Side chains at the interface of a minibinder and Mediator subunit 31

A tyrosine sits where the greasy surface of this site meets its charged rim, and a histidine, a methionine and a leucine from the binder all lean on it. It belongs to our target, metazoan Mediator of RNA polymerase II transcription subunit 31.

The target sequence: MAAAVAMETDDAGNRLRFQLELEFVQCLANPNYLNFLAQRGYFKDKAFVNYLKYLLYWKEPEYAKYLKYPQCLHMLELLQYEHFRKELVNAQCAKFIDEQQILHWQHYSRKRVRLQQALAEQQQQNNTAGK

The starting minibinder, 76 residues long: GLLDRLHALMDAIRAGASRRSIRRLLRRVERRSDRDLAERRRNPGSFNQINPEGLTRRDVFVLAFVAFMVARSVLR

This is the structural model for those sequences.
């Protein structure tokens, strides 16, 4: 960490910061990582949530081209909503998202809006239809 | 371990702890992270080991960097 702090003050430090932020943004594609962050209370910290908002710059094409797991941008967008952050505490939500990511790979071109709607509707149906 | 120190740091930030307390916890995270990084150079496979919470050691290291950045923004 001392090296990371010193690197923020020069070009080598900026490159390392870029690489570590790239790695973190891609970790957000992992629903189990998201569940861990939620259960440990990271999303209750305003400074941490503001940092997630700062990371939205990875949506710009110049940065997005480096992403191995572009679905992390969808997760980062969802993380801007408090409702989504609260639902991530439930491990069943993480399992549902993991299953949806596998299924949606085949339907990528038209499903972004329907995926968000389907997750919301399925959560509502599970709450009301939980016979 | 590094994860325990991260949790103490983030808990303190969330609770509005004093700047002195946050700096002390930040230094603990920093020293442990430097030690873990040095161990990675001697034993590269160690960063793939998974902790009981299902995170690799690398995952924890990346989170430590983010927590460090967040803590610095609070100390400004």
């Amino acid at each position: 960490m001392a090296a990371a702090v010193a690197m923020e003050t020069d070009d080598a430090g900026n490159r390392l910061r870029f690489q570590l932020e790239l790695e973190f943004v891609q970790c957000l594609a992992n629903p189990n990582y998201l569940n861990f962050l939620a259960q440990r209370g990271y999303f209750k910290d305003k400074a941490f949530v503001n940092y997630l908002k700062y990371l939205l710059y990875w949506k710009e094409p110049e940065y997005a081209k480096y992403l191995k797991y572009p679905q992390c941008l969808h997760m980062l967008e969802l993380l801007q909503y408090e409702h989504f952050r609260k639902e991530l505490v439930n491990a069943q939500c993480a399992k549902f998202i993991d299953e949806q990511q596998i299924l949606h790979w085949q339907h990528y071109s038209r499903k972004r809006v329907r995926l968000q709607q389907a997750l919301a509707e399925q959560q509502q149906q599970n709450n009301t239809a939980g016979k | 371990g590094l994860l325990d120190r991260l949790h103490a740091l983030m808990d303190a930030i969330r609770a509005g702890a004093s700047r002195r307390s946050i700096r002390r916890l930040l230094r603990r995270v920093e020293r442990r992270s430097d030690r873990d990084l040095a161990e990675r150079r001697r034993n590269p496979g160690s960063f793939n080991q998974i902790n009981p919470e299902g995170l690799t050691r690398r995952d924890v290291f990346v989170l430590a960097f983010v927590a460090f950045m967040v803590a610095r923004s609070v100390l400004r």

That tyrosine is target Tyr42. The binder's first helix runs past it toward target Arg40 and Lys44, while its fourth helix covers target Phe24, Phe48 and Tyr51. All structures and outcomes here are computed, not measured. Each round makes mutations in the best binder so far, which we call the template.

In round 1, the binder bearing leucine 63 to isoleucine is predicted to stick to the target far worse than the template. Leu63, in the fourth helix, rests against target Leu37 and Tyr42, whereas the variant cannot be placed with confidence. Isoleucine is just as greasy but branches nearer the backbone, so shape probably matters here.

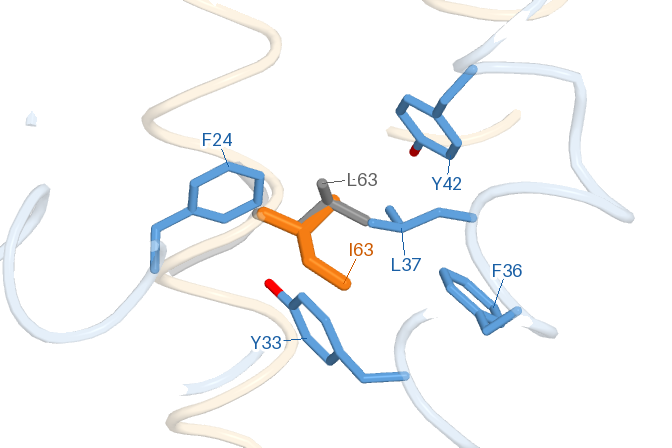
Leucine 63 to isoleucine, with the old side chain gray, the new one orange, and target Phe24, Tyr33, Phe36, Leu37 and Tyr42 blue. Only one of the repeated predictions is pictured each time, with dashes for its possible hydrogen bonds; some don't hold up in repeat predictions, and the text doesn't count them.

Upon mutation of isoleucine 13 to tyrosine in round 2, the complex is expected to form far less readily. Ile13, in the first helix, only grazes target Asp45. That hardly explains the loss, though a large ring may not fit there.

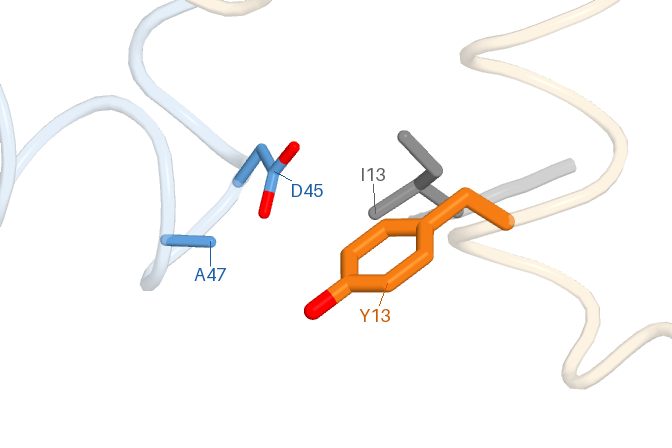
Isoleucine 13 to tyrosine, overlaid on the template's pose, near target Asp45 and Ala47.

Round 3 combines aspartate 59 to glutamate with arginine 76 to glutamine, and the predicted interaction benefits. Asp59, in the fourth helix, lies against target Tyr33. Glu59 keeps that contact, adding a hydrogen bond to target Asn30 and a backbone hydrogen bond to target Tyr33. Position 76 has no lasting contact in either form, so glutamate's longer reach is a plausible explanation, although the mutations are not tested separately. Both enter the template.

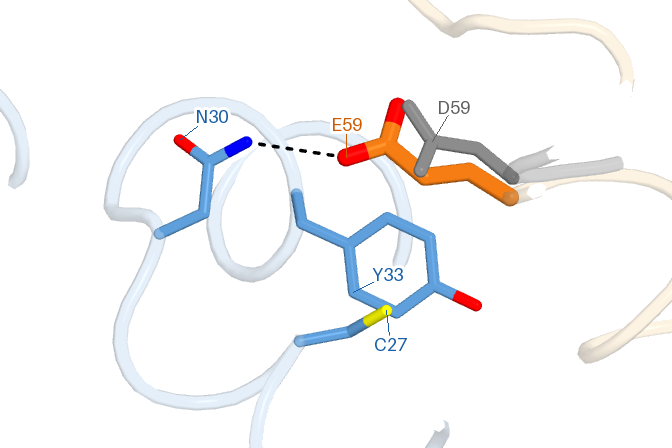
Aspartate 59 to glutamate, with target Cys27, Asn30 and Tyr33.

In round 4, modelled binding by the arginine 72 to tryptophan variant trails far behind the template's. Arg72, late in the fourth helix, just brushes target Met7, and the variant finds no reliable pose. So light a contact leaves the cause unclear.

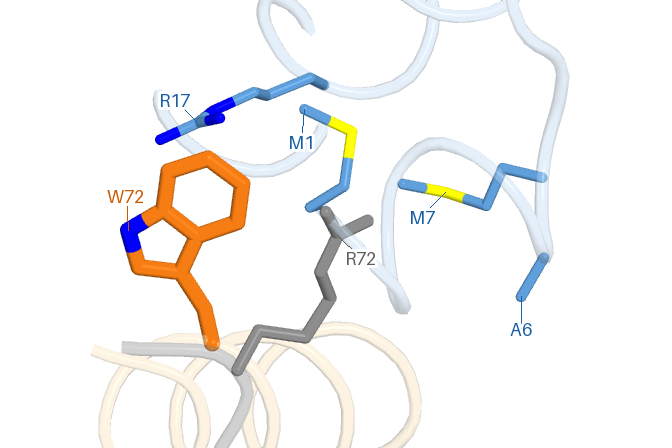
Arginine 72 to tryptophan, with target Met1, Ala6, Met7 and Arg17.

In round 5, the leucine 55 to tryptophan variant greatly underperforms the template in predicted binding. Either side chain at this loop position touches target Tyr33 and Phe36, but binder Glu53 now loses its contact with that phenylalanine. The bulky indole may displace the loop.

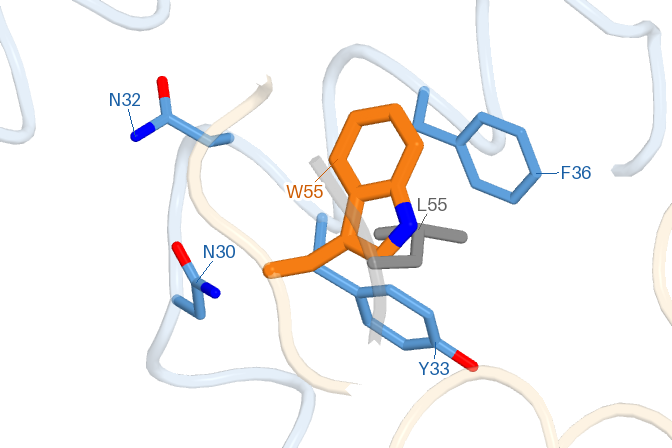
Leucine 55 to tryptophan, with target Asn30, Asn32, Tyr33 and Phe36.

Introduced in round 6, valine 62 to leucine has essentially no effect on computed binding. Leucine keeps this fourth-helix position against target Glu23 and Phe24 and also reaches target Leu20, while binder Phe65 picks up target Ala2. More contacts need not make a better design, and the template keeps valine.

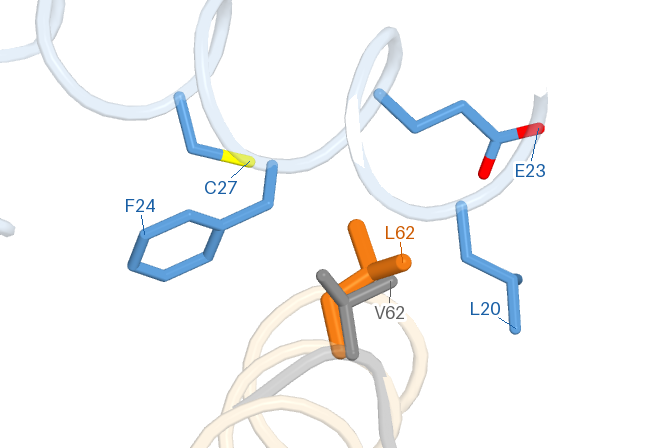
Valine 62 to leucine, with target Leu20, Glu23, Phe24 and Cys27.

In round 7, the binder bearing valine 62 to tryptophan and leucine 63 to methionine is expected to stick far worse than the template. The original pair covers target Glu23, Phe24, Leu37, Tyr42 and Phe48; the variant has no dependable placement. Tryptophan may crowd the interface, methionine may fit less snugly, or both.

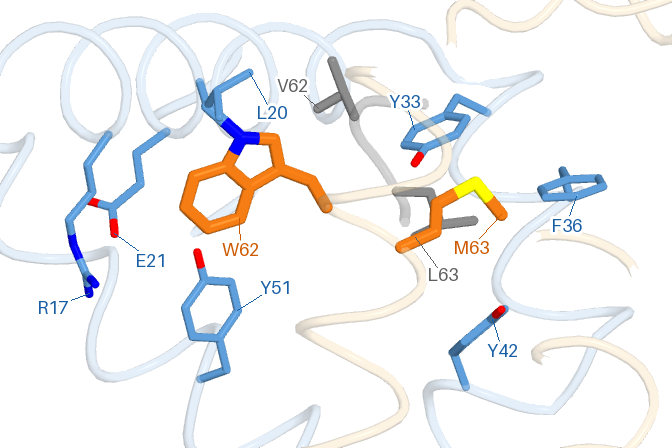
Valine 62 to tryptophan and leucine 63 to methionine, with target residues including Leu20, Tyr33, Phe36 and Tyr42.

With leucine 55 to phenylalanine and valine 66 to isoleucine in round 8, the modelled complex forms far less readily. Leu55 lies on target Tyr33 and Phe36, and Val66 nestles among target Phe24, Phe48 and Tyr51. Both replacements are larger, which suggests limited room, but neither can be blamed alone.

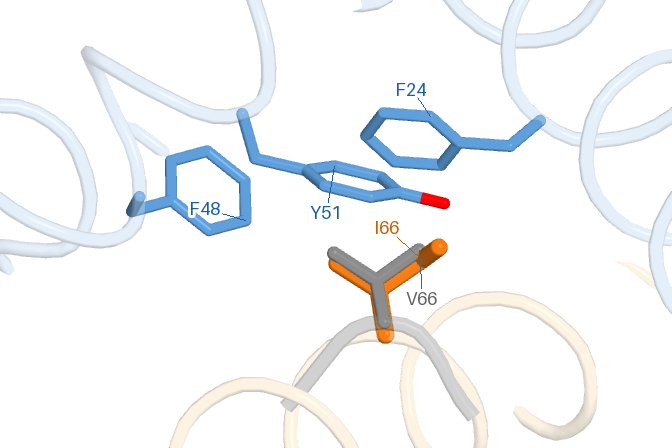
Valine 66 to isoleucine, with target Phe24, Phe48 and Tyr51.

Round 9 pairs glutamate 53 to lysine with arginine 72 to lysine, and the predicted interaction suffers badly. In the template, loop residue Glu53 touches target Phe36 and Arg72 skims target Met7. Reversing a charge looks like the harsher change, but without a trustworthy pose that remains a guess.

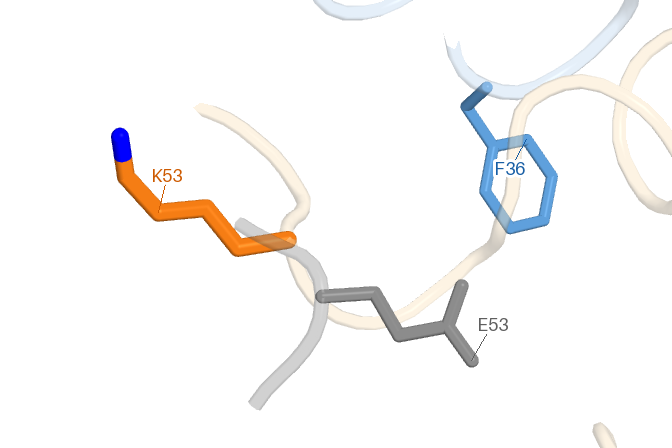
Glutamate 53 to lysine, overlaid on the template's pose, beside target Phe36.

In round 10, computed binding by the glutamate 30 to alanine variant falls far short of the template's. Glu30, in the second helix, makes only glancing contact with target Ala3, so the contacts do not explain this result.

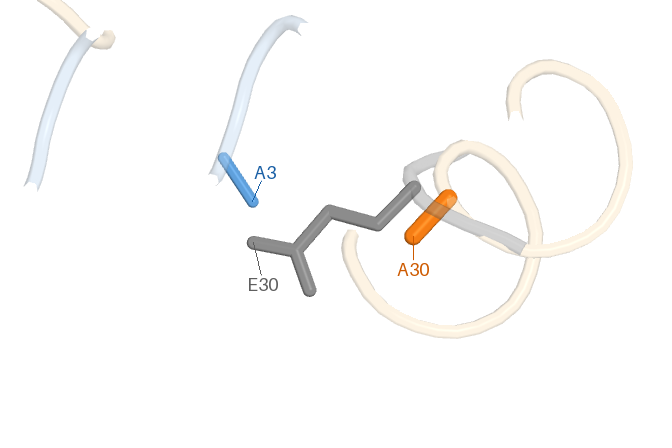
Glutamate 30 to alanine, overlaid on the template's pose, beside target Ala3.

In round 11, the variant with histidine 7 to glutamine and isoleucine 13 to aspartate severely underperforms the template in modelled binding. His7, in the first helix, sits against target Phe36, Arg40 and Tyr42 and hydrogen bonds to the last two. Glutamine lacks its ring, and Asp13 would bring a negative charge near target Asp45. Either could be responsible.

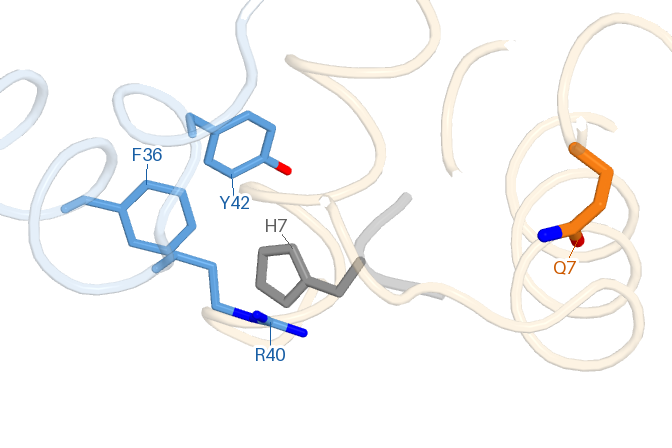
Histidine 7 to glutamine, overlaid on the template's pose, with target Phe36, Arg40 and Tyr42.

Introduced together in round 12, valine 62 to methionine and phenylalanine 65 to arginine sharply impair predicted binding. Val62 meets target Glu23 and Phe24, while Phe65 spreads across target Val5, Arg17, Leu20 and Glu21. Trading a broad nonpolar ring for a positive charge near target Arg17 is plausibly costly, though methionine may contribute.

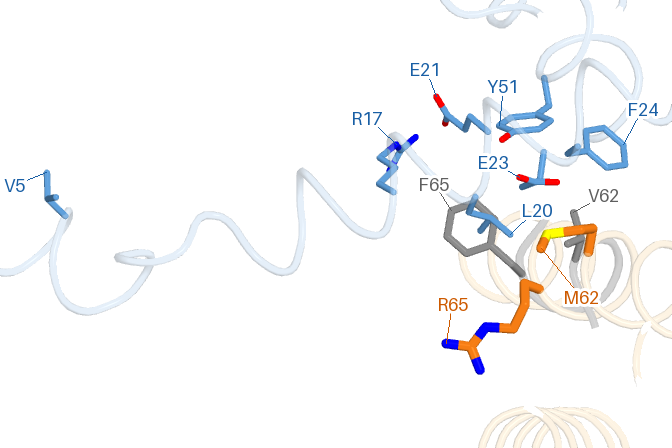
Valine 62 to methionine and phenylalanine 65 to arginine, with target residues including Arg17, Leu20, Glu21 and Phe24.

In round 13, the binder bearing leucine 3 to arginine is predicted to stick far worse than the template. Leu3, early in the first helix, covers target Phe36, and no convincing complex emerges with arginine. That ring probably prefers a nonpolar neighbor.

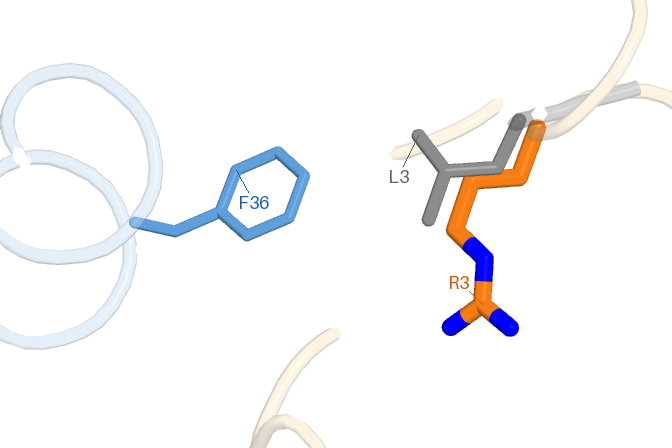
Leucine 3 to arginine, beside target Phe36.

Upon mutation of phenylalanine 68 to isoleucine in round 14, the complex is expected to form more readily. Phe68, in the fourth helix, touches target Ala2 and Ala3. Ile68 holds no steady contact, but binder Leu6 now reaches target Tyr42. Removing the ring perhaps lets the binder settle differently. Ile68 joins the template.

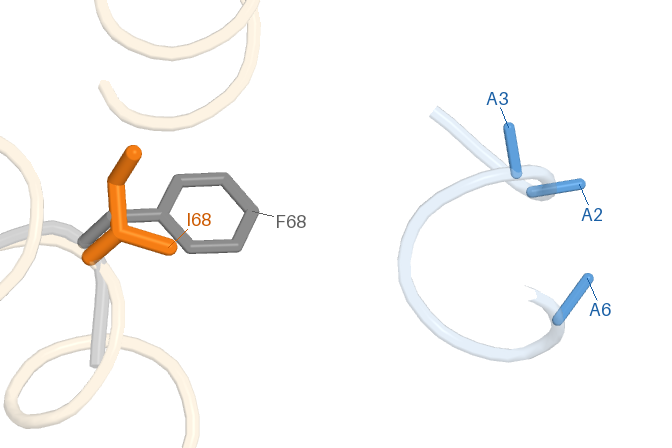
Phenylalanine 68 to isoleucine, with target Ala2, Ala3 and Ala6.

Round 15 changes leucine 6 to valine, and the predicted interaction is largely unaffected. The shorter side chain scarcely reaches target Tyr42, suggesting that this contact is dispensable. Meanwhile target Arg40 switches its salt bridge from binder Glu53 to binder Asp11 and comes near the like charge of binder Arg14. The template keeps leucine.

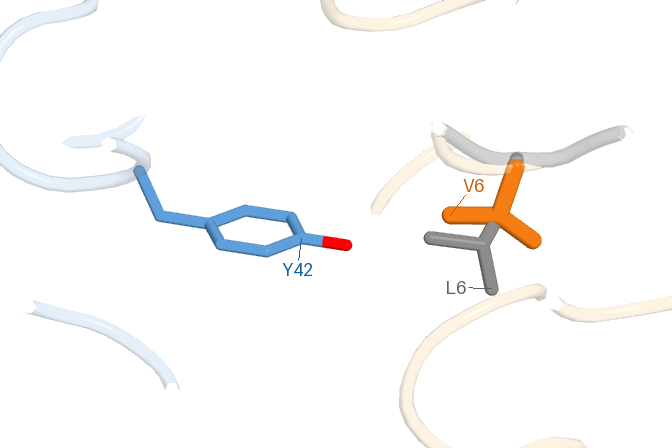
Leucine 6 to valine, beside target Tyr42.

In round 16, with valine 66 to arginine and valine 70 to leucine, modelled binding lags far behind the template's. Both fourth-helix valines press against target Phe48 and Tyr51, and the variant's position is uncertain. Burying a charge among aromatic rings is probably expensive, and the larger leucine may add crowding.

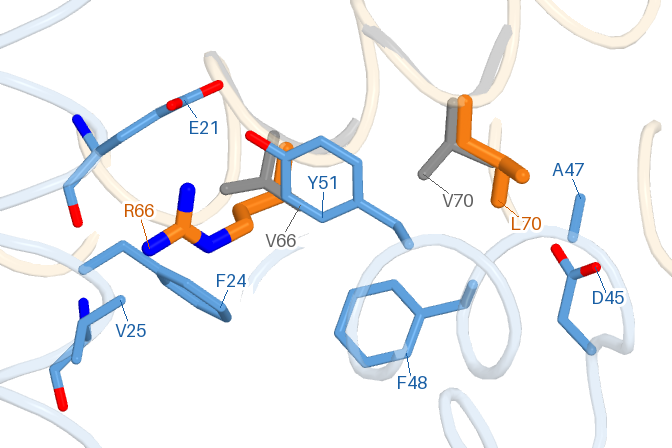
Valine 66 to arginine and valine 70 to leucine, overlaid on the template's pose, with target residues including Phe24, Ala47, Phe48 and Tyr51.

In round 17, the serine 33 to phenylalanine variant outperforms the template in predicted binding. Binder Ser33, in the second helix, has no stable partner in the template, whereas phenylalanine lies against target Ala3. Binder Leu37 also gains target Leu16, although binder Leu6 leaves target Tyr42 and binder Glu53 loses its salt bridge to target Arg40. The new nonpolar packing apparently outweighs those losses. Phe33 is carried forward.

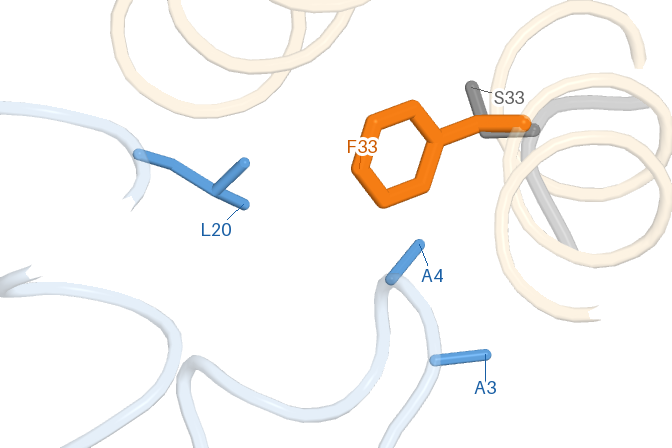
Serine 33 to phenylalanine, with target Ala3, Ala4 and Leu20.

Introduced in round 18, arginine 40 to alanine and arginine 72 to methionine impair computed binding. The binder's own Arg40, in the second helix, forms a salt bridge with target Glu23 that alanine cannot make, while Met72 still touches target Met7. Binder Glu53 gains target Phe36, but binder Glu59 loses its hydrogen bond to target Asn30 and binder Leu63 leaves target Phe48. The missing salt bridge is a likely cause, though it is not tested alone.

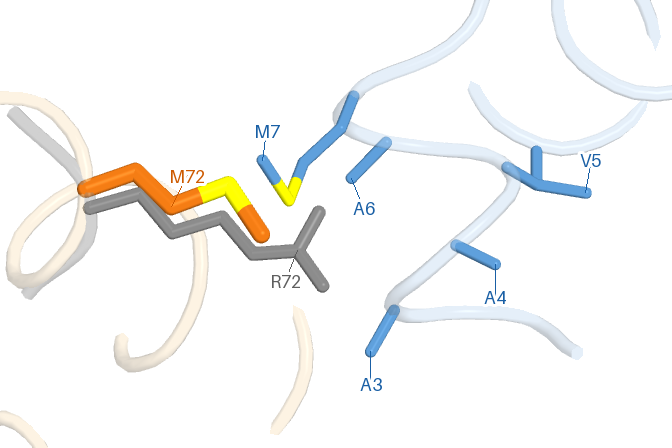
Arginine 72 to methionine, with target Ala3 through Met7.

In round 19, the binder bearing valine 62 to leucine is predicted to stick about as well as the current template. As in round 6, leucine adds target Leu20 to the existing contacts with target Glu23 and Phe24, so there seems to be room for an extra carbon but no reward. Valine stays.

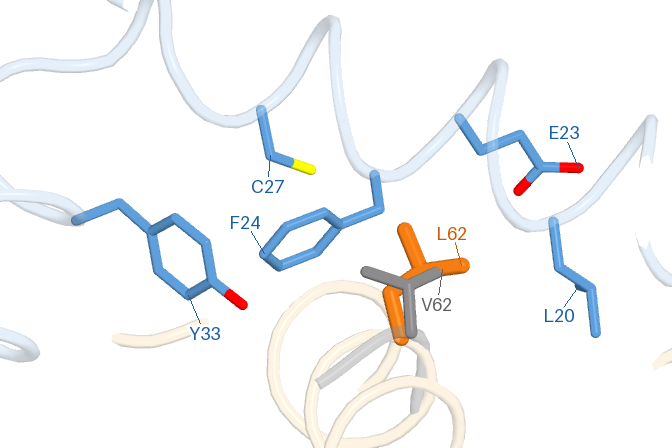
Valine 62 to leucine, with target Leu20, Glu23, Phe24, Cys27 and Tyr33.

The best design is that of round 17, carrying serine 33 to phenylalanine, aspartate 59 to glutamate, phenylalanine 68 to isoleucine and arginine 76 to glutamine. Its interface is confidently modelled, and it is predicted to bind far better than the start.

Its sequence: GLLDRLHALMDAIRAGASRRSIRRLLRRVERRFDRDLAERRRNPGSFNQINPEGLTRREVFVLAFVAIMVARSVLQ

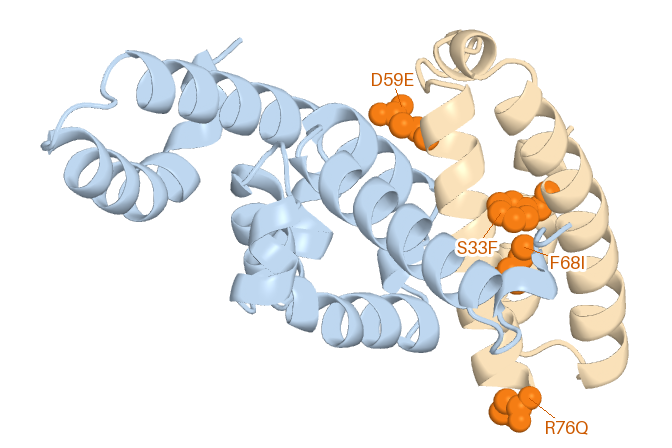
The whole final complex, with the target pale blue, the binder pale orange, and side chains that differ from the start as orange spheres.

For this target, the predictions favor a closely fitted nonpolar stripe on the binder's fourth helix: valine or leucine at 62, leucine at 63, phenylalanine at 65, and small valines at 66 and 70 against target Phe48 and Tyr51. Around target Phe36 and Tyr42, they favor keeping binder Leu3, His7 and Leu55. At the edges, the preferred design has Glu59 hydrogen bonding to target Asn30, binder Arg40 pairing with target Glu23, a ring at 33 against target Ala3, and isoleucine in place of a ring at 68.

The predictions argue against positive charge on the binder's nonpolar face, aromatic bulk at 55, and isoleucine at 63. They also counsel care at binder Ile13, Glu30 and Arg72, where a side chain with only a light touch on the target can still be costly to replace.